User: How can an antibody grip a site that combines greasy helical surface, charged lysines and asparagine-rich loops? My target is a CPBP family intramembrane metalloprotease from Paenibacillus, possibly just one domain.

Target sequence: MSISSHFLDPPSVHKTQTPIMIVYAVLFSPIFEELICRKLILNQLNKHTNNNISITISALVFSVLHFDLTGFLGYVFLGIVWGYYYKKSNSIFVPILSHFLFNYFIILTQSVKG

Starting Fv: VH: EVQLVQSGAEVKKPGASVKVSCKASGYLFGFYDIYWVRQAPGQGLEWIGEIFPLFGVPNFNEKFKSRATLTVDTSTSTAYLELSSLRSEDTAVYYCAREGLETYWGQGTLVTVSS VL: DIQMTQSPSSLSASVGDRVTITCKASQNIDDFLAWFQQKPGKAPKGLIRSADTLESGVPSRFSGSGSGTDFTLTISSLQPEDFATYYCQQFYNQPLTFGQGTKVEIK

Structure prediction before any mutation:
Amino acid sequence: MSISSHFLDPPSVHKTQTPIMIVYAVLFSPIFEELICRKLILNQLNKHTNNNISITISALVFSVLHFDLTGFLGYVFLGIVWGYYYKKSNSIFVPILSHFLFNYFIILTQSVKG
Amino acid sequence: EVQLVQSGAEVKKPGASVKVSCKASGYLFGFYDIYWVRQAPGQGLEWIGEIFPLFGVPNFNEKFKSRATLTVDTSTSTAYLELSSLRSEDTAVYYCAREGLETYWGQGTLVTVSS
Amino acid sequence: DIQMTQSPSSLSASVGDRVTITCKASQNIDDFLAWFQQKPGKAPKGLIRSADTLESGVPSRFSGSGSGTDFTLTISSLQPEDFATYYCQQFYNQPLTFGQGTKVEIK
Repeated sequence: MSISSHFLDPPSVHKTQTPIMIVYAVLFSPIFEELICRKLILNQLNKHTNNNISITISALVFSVLHFDLTGFLGYVFLGIVWGYYYKKSNSIFVPILSHFLFNYFIILTQSVKG
Repeated sequence: EVQLVQSGAEVKKPGASVKVSCKASGYLFGFYDIYWVRQAPGQGLEWIGEIFPLFGVPNFNEKFKSRATLTVDTSTSTAYLELSSLRSEDTAVYYCAREGLETYWGQGTLVTVSS
Repeated sequence: DIQMTQSPSSLSASVGDRVTITCKASQNIDDFLAWFQQKPGKAPKGLIRSADTLESGVPSRFSGSGSGTDFTLTISSLQPEDFATYYCQQFYNQPLTFGQGTKVEIK
């Protein structure tokens, strides 16, 4: 996803923080990322393999789609956590809200430091 | 208040098809899976499949995959189960359900398949 | 497919009794198990999700426990409205599968 490196990443690390980019990173990016990685990918994998393998592969795809080798393991961890709670709750809103709050707190900590 | 309202009972002959509707209200229809489950008289529950309305992509129990079709109409917030090549053993109450943190079920639709 | 086996298939109990129903999975399903209640002529109703988490509006006399392959539904003090059939259901892998049911009857 060629635009993904600029719109899927939180804007905190790689670009000037305009109000529109902050809204995208905190609100819309979690919605799209969770729908793709959980509803589309994890669910389709779960048709063919066990839950733990499905969560893990979905988390790897989540990490790869961020195009950031230095953050790879961090994204894998977040993808596993959000995939696990997606499955446990059977609700896409649980990982969306969690992802939203995570991105919100990241932006806040950068504002306080900055 | 979340509600799932299903279409009325149907009587069909073997070899025919049936299409059961499930109209949803009270929540964001696109963002919750709709499951279909059936229960033959005096029997337990059997999962037929599910559909995520936003994508319109179904998943099926392999037992039903060749005969079942799951669709949605997002403009009317309605899910549909169509089951073809009906047999007498398909006689059952068919339920739609929405899962999530809370589970909601339709009232059930009796489909009777008899000669 | 993951097979879910409930026991007992039926039981008789009096109001106030503690009732225990077990559910066994044919393989590890972690805690991805739900419990449903069904009264005659009615749709099932969700009781417990993730083995031990009560759905909203479910009385606190219901509780669930277990993980892996062995799970338990407990009703601490049976009430008249609790006479029903109870089903467990795994959501670890597709296809989703249910136990055969446990009918709880008045003694």

Model: It needs hydrophobic packing alongside well-placed polar partners. Every structure and binding outcome discussed here is computed rather than measured. H: and L: mark the antibody's heavy and light chains, target residues have no prefix, and numbering is sequential along each chain.

Initially, heavy-chain aromatics and leucines cover L35, I92 and F93, and H:D33 forms a salt bridge with K39. The light chain meets the polar stretches around N51 and K88. Each mutant is compared with the best design so far, the reference.

User: How does H:F31W+L:Y92D compare with the starting design?

Model: It is predicted to outperform it and becomes the reference. In CDR-H1, tryptophan keeps phenylalanine's contacts with L35 and F93 and trades I92 for I31. In CDR-L3, aspartate keeps the backbone hydrogen bond to N46, loses that to K87 and gains bonds to the N51 backbone. Neighbouring bonds rearrange, with L:D30 now reaching N52. Either substitution could account for the gain.

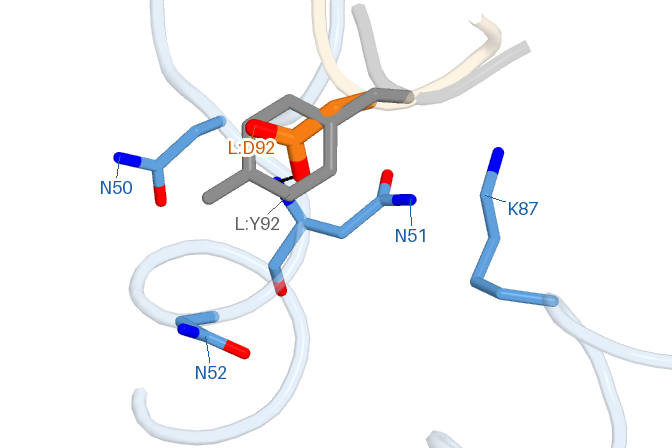
L:Y92D near N50, N51, N52 and K87, with the old side chain gray, the new one orange and target residues blue. In every panel, a dashed line is a polar contact in that particular model; the text follows the consensus of the predictions, so the two can differ.

User: Should I expect L:S50R to leave binding intact, or change it?

Model: Expect a large change for the worse. This CDR-L2 serine rests against K88 and hydrogen-bonds to its backbone. Arginine still touches K88 but loses the bond, while L:D31 and L:F32 let go of Y84. A long, positive side chain probably fits poorly beside this lysine.

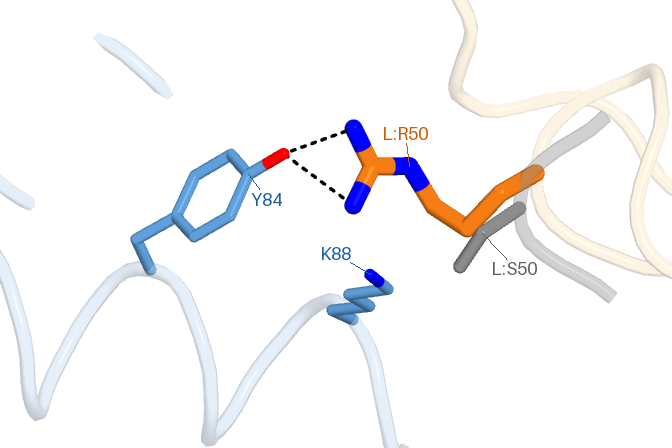
L:S50R beside Y84 and K88.

User: Could you say whether L:D30T is favourable?

Model: Yes, it is predicted to be favourable, and it joins the reference. Both aspartate and threonine at this CDR-L1 position hydrogen-bond to N52. The bond evidently needs no charge, but the contacts do not explain the improvement.

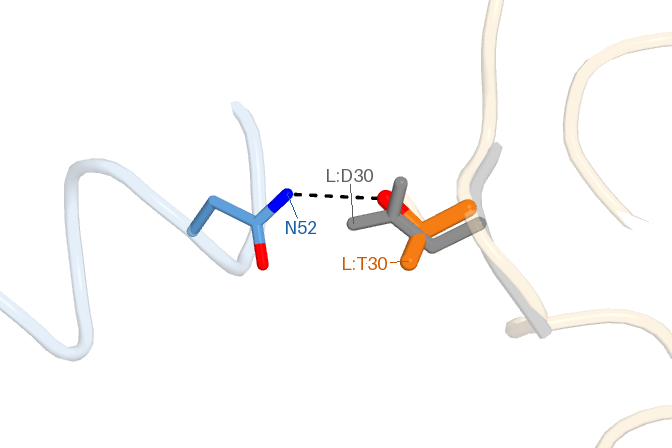
L:D30T beside N52.

User: Up, down or flat: binding after H:V57N?

Model: Flat, as modelled, so valine stays. In CDR-H2 it only grazes Q44, and asparagine finds no lasting partner. H:N59 loses its hydrogen bond to K47 at no apparent cost.

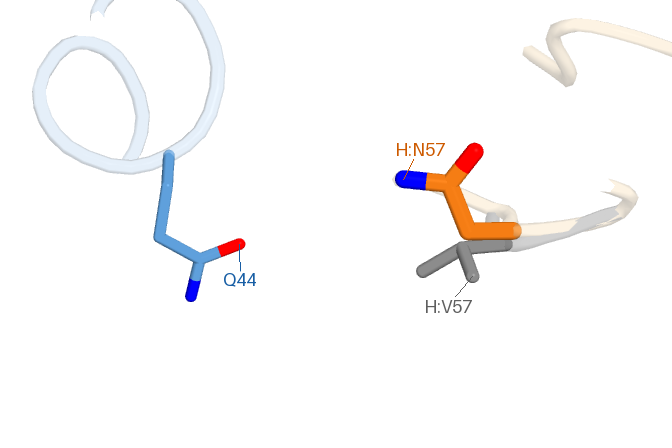
H:V57N near Q44.

User: What's the verdict on L:D31E?

Model: Neutral, with predicted binding about the same. Glutamate keeps this CDR-L1 aspartate's hydrogen bond to Y84, and its longer chain also lies against that tyrosine. Losses elsewhere, including the bond from L:T30 to N52, may offset this. The reference keeps aspartate.

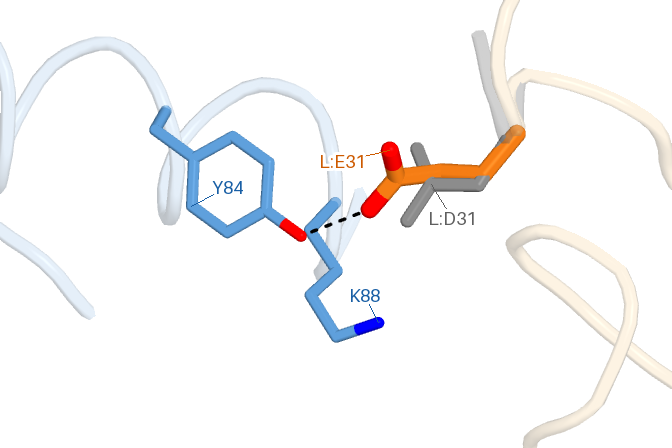
L:D31E with Y84 and K88.

User: Evaluate L:D31E+L:D92E against the reference.

Model: It is predicted to underperform. L:E31 adds packing on Y84 and a salt bridge with K88. L:E92 retains the backbone pairing with N51, but loses the bond to N46, and its side chain no longer bonds to the N51 backbone, though it still bonds to that residue. Since L:D31E alone is neutral, the extra length at L:92 is the likelier problem.

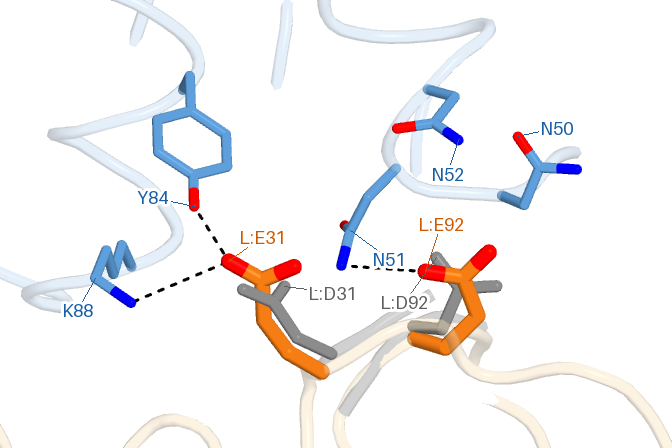
L:D31E+L:D92E among N50, N51, N52, Y84 and K88.

User: Would H:L28I change binding or leave it intact?

Model: It is expected to leave it intact. This CDR-H1 leucine only brushes F93 in the reference, and isoleucine makes no consistent contact, so little seems to be at stake. Leucine stays.

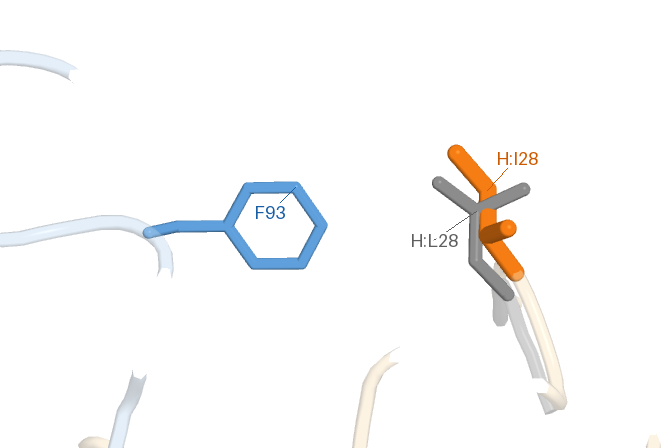
H:L28I near F93.

User: Is L:S50Y a favourable change?

Model: No, it is predicted to be strongly unfavourable. Tyrosine touches Y84 and K88 and hydrogen-bonds to Y84, but gives up serine's bond to the K88 backbone. As with arginine, L:D31 and L:F32 lose their hold on Y84. An uncharged replacement also failing suggests that bulk, or the missing backbone bond, matters more than charge.

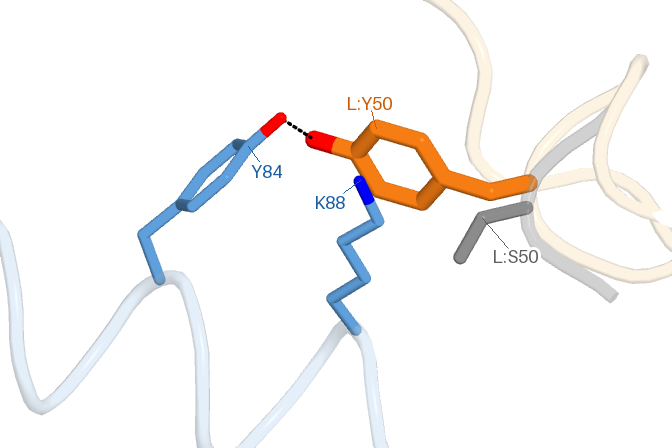
L:S50Y beside Y84 and K88.

User: Does binding go up, go down or stay flat after H:W31Y?

Model: Down, by prediction. Tyrosine meets L35 and F93 just as tryptophan does, and H:L28 even gains contact with F93, so the contacts leave the drop unexplained. Tryptophan's broader ring may cover this hydrophobic patch better.

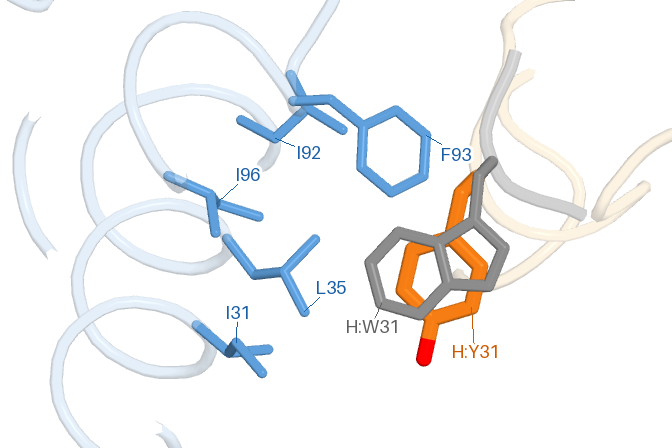
H:W31Y with I31, L35, I92, F93 and I96.

User: What's the verdict on L:D92K?

Model: Unfavourable, with much weaker predicted binding. Aspartate sits against N50 and bonds to N46 and N51, whereas the lysine mutant cannot be placed reliably, leaving its contacts unknown. Lysine cannot accept a backbone amide's hydrogen bond as a carboxylate can, and it brings positive charge to a lysine-rich surface. Either could contribute.

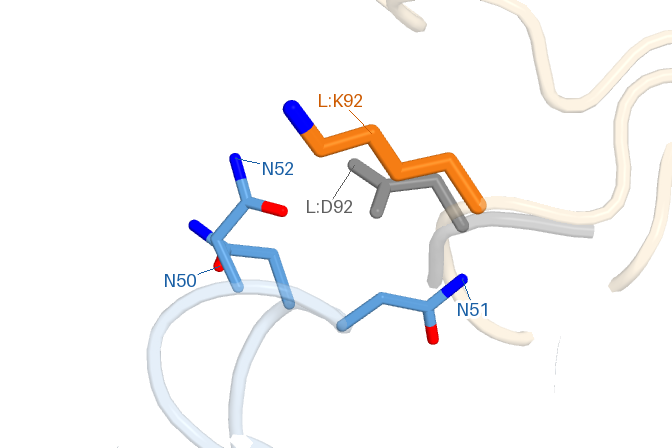
L:D92K with N50, N51 and N52.

User: How does L:N93Y compare with the reference?

Model: It is predicted to match it and is not kept. This CDR-L3 asparagine touches N50. Tyrosine extends to H48 and T49 and bonds to the H48 backbone, but L:D92 loses its packing against N50. A wider footprint need not mean a better design.

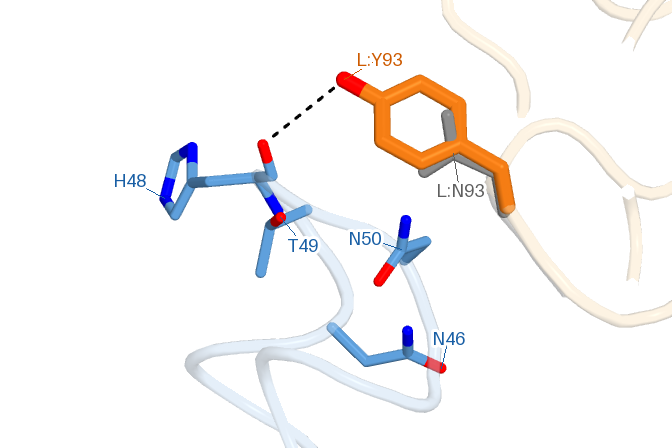
L:N93Y near N46, H48, T49 and N50.

User: Should I expect L:D31V to preserve binding or alter it?

Model: Expect it to preserve binding. Valine cannot make aspartate's hydrogen bond to Y84 and hardly reaches it. L:T30 and L:R49 also lose hydrogen bonds, while L:F32 gains contact with K87. With glutamate tolerated too, this position appears permissive. Aspartate stays.

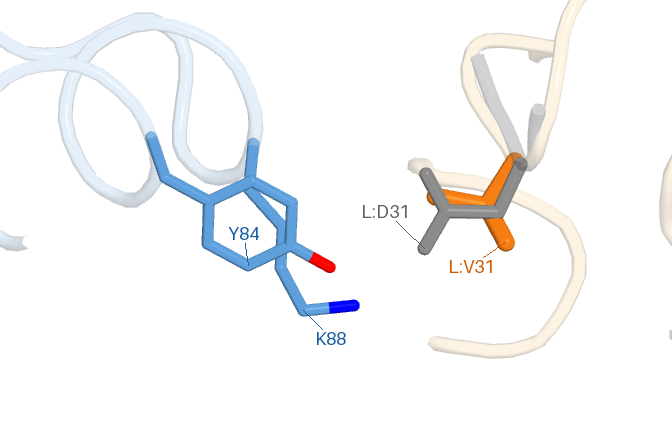
L:D31V with Y84 and K88.

User: Could you say whether H:Y32F helps binding?

Model: It is modelled as neither helpful nor harmful. Both rings lie against F93 from CDR-H1, suggesting that the ring does the work and the hydroxyl adds little. The reference keeps tyrosine.

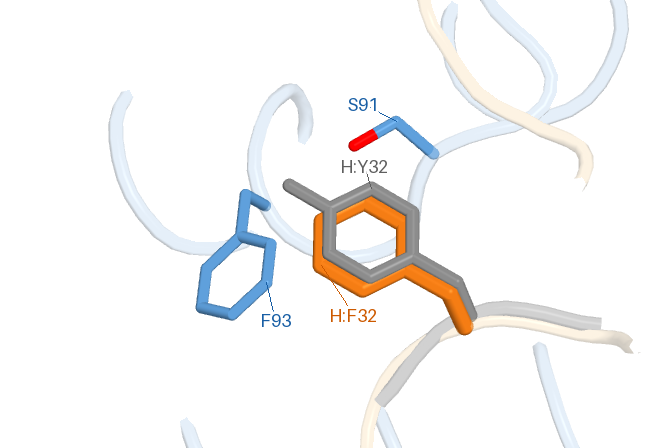
H:Y32F beside S91 and F93.

User: Up, down or flat after H:E99M?

Model: Up, in the prediction, and this mutant becomes the reference. The CDR-H3 glutamate touches N90 and hydrogen-bonds to it. Methionine bonds to N90 through its backbone instead, and H:Y35 gains a bond to the same residue. H:L28 and H:W31 pick up F93 and I92 respectively, although H:F55 loses L40. Burying a carboxylate is costly, so removing it while keeping N90 satisfied may explain the gain.

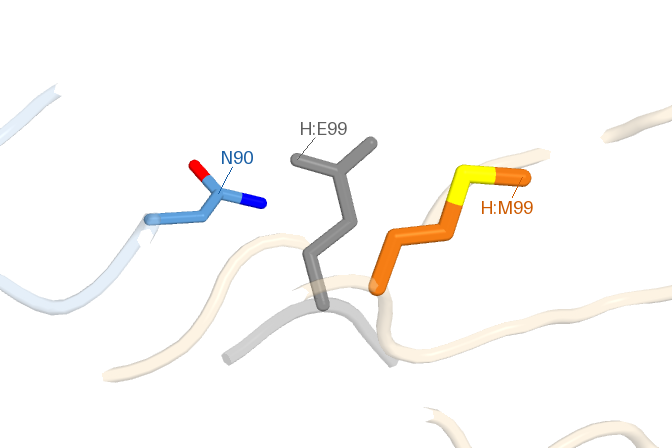
H:E99M beside N90.

User: What's the verdict on L:D92Y+L:Q94E?

Model: Unfavourable, with weaker computed binding. Tyrosine keeps the backbone pairing with N51, bonds to N50 and touches N52, but loses the bond to N46 and aspartate's side-chain bond to the N51 backbone. Further along CDR-L3, glutamine rests on K47, whereas glutamate only skims N46 and K47, forming no salt bridge. Neither substitution can be blamed alone.

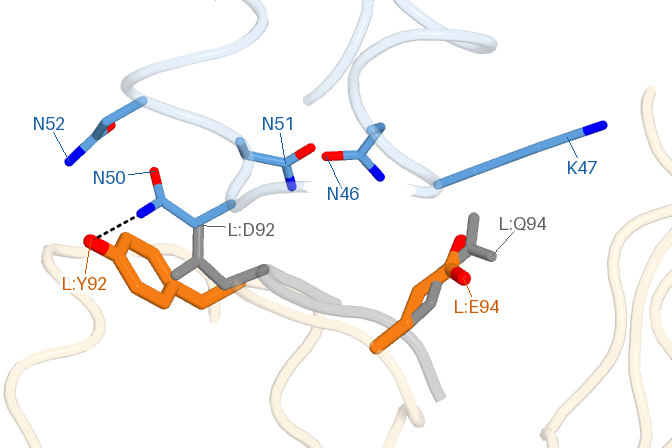
L:D92Y+L:Q94E among N46, K47, N50, N51 and N52.

User: Evaluate L:F32Y against the reference.

Model: It is predicted to perform about the same, so phenylalanine stays. Either ring at this CDR-L1 position contacts N51 and Y84. Tyrosine adds packing and a hydrogen bond with N52, which may merely replace bonds to water.

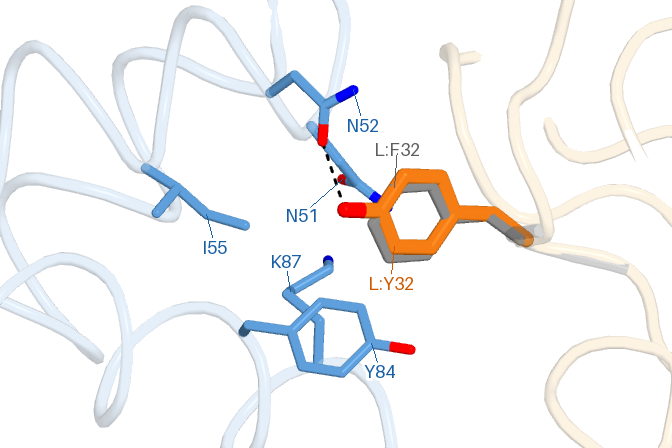
L:F32Y with N51, N52, I55, Y84 and K87.

User: Which design comes out best overall?

Model: The one carrying H:F31W+H:E99M+L:D30T+L:Y92D. It is predicted to bind far better than the start, with a confidently modelled interface.

Its sequence: VH: EVQLVQSGAEVKKPGASVKVSCKASGYLFGWYDIYWVRQAPGQGLEWIGEIFPLFGVPNFNEKFKSRATLTVDTSTSTAYLELSSLRSEDTAVYYCARMGLETYWGQGTLVTVSS VL: DIQMTQSPSSLSASVGDRVTITCKASQNITDFLAWFQQKPGKAPKGLIRSADTLESGVPSRFSGSGSGTDFTLTISSLQPEDFATYYCQQFDNQPLTFGQGTKVEIK

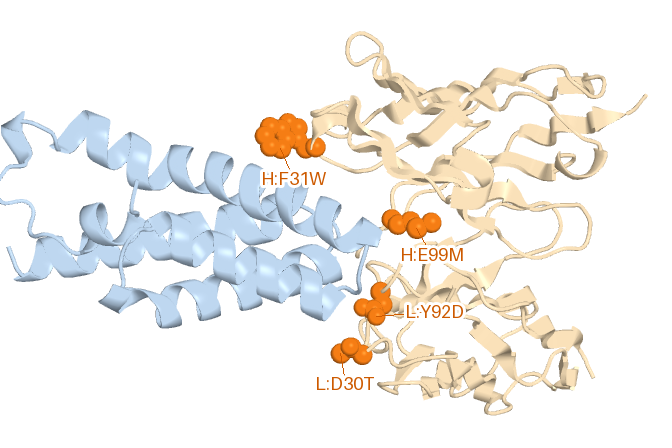
The final complex, with the target pale blue, the antibody pale orange and side chains that differ from the start as orange spheres.

User: What does this target want from a binder?

Model: The predictions favour hydrophobic cover over L35, I92 and F93: tryptophan rather than tyrosine at H:31 and an aromatic ring at H:32. H:F52, H:L54, H:F55 and the salt bridge from H:D33 to K39 support this side, though none is varied. Near N90, they prefer methionine to glutamate at H:99, with its backbone and H:Y35 supplying hydrogen bonds.

On the polar side, they favour short hydrogen-bonding side chains: threonine at L:30 for N52, serine at L:50 beside K88, and apparently aspartate at L:92 for the N51 backbone. Either phenylalanine or tyrosine at L:32 spans N51 and Y84. The substitutions tried at H:28, H:57, L:31 and L:93 make little difference on their own. Above all, the predictions argue against bulky residues at L:50 and lysine at L:92.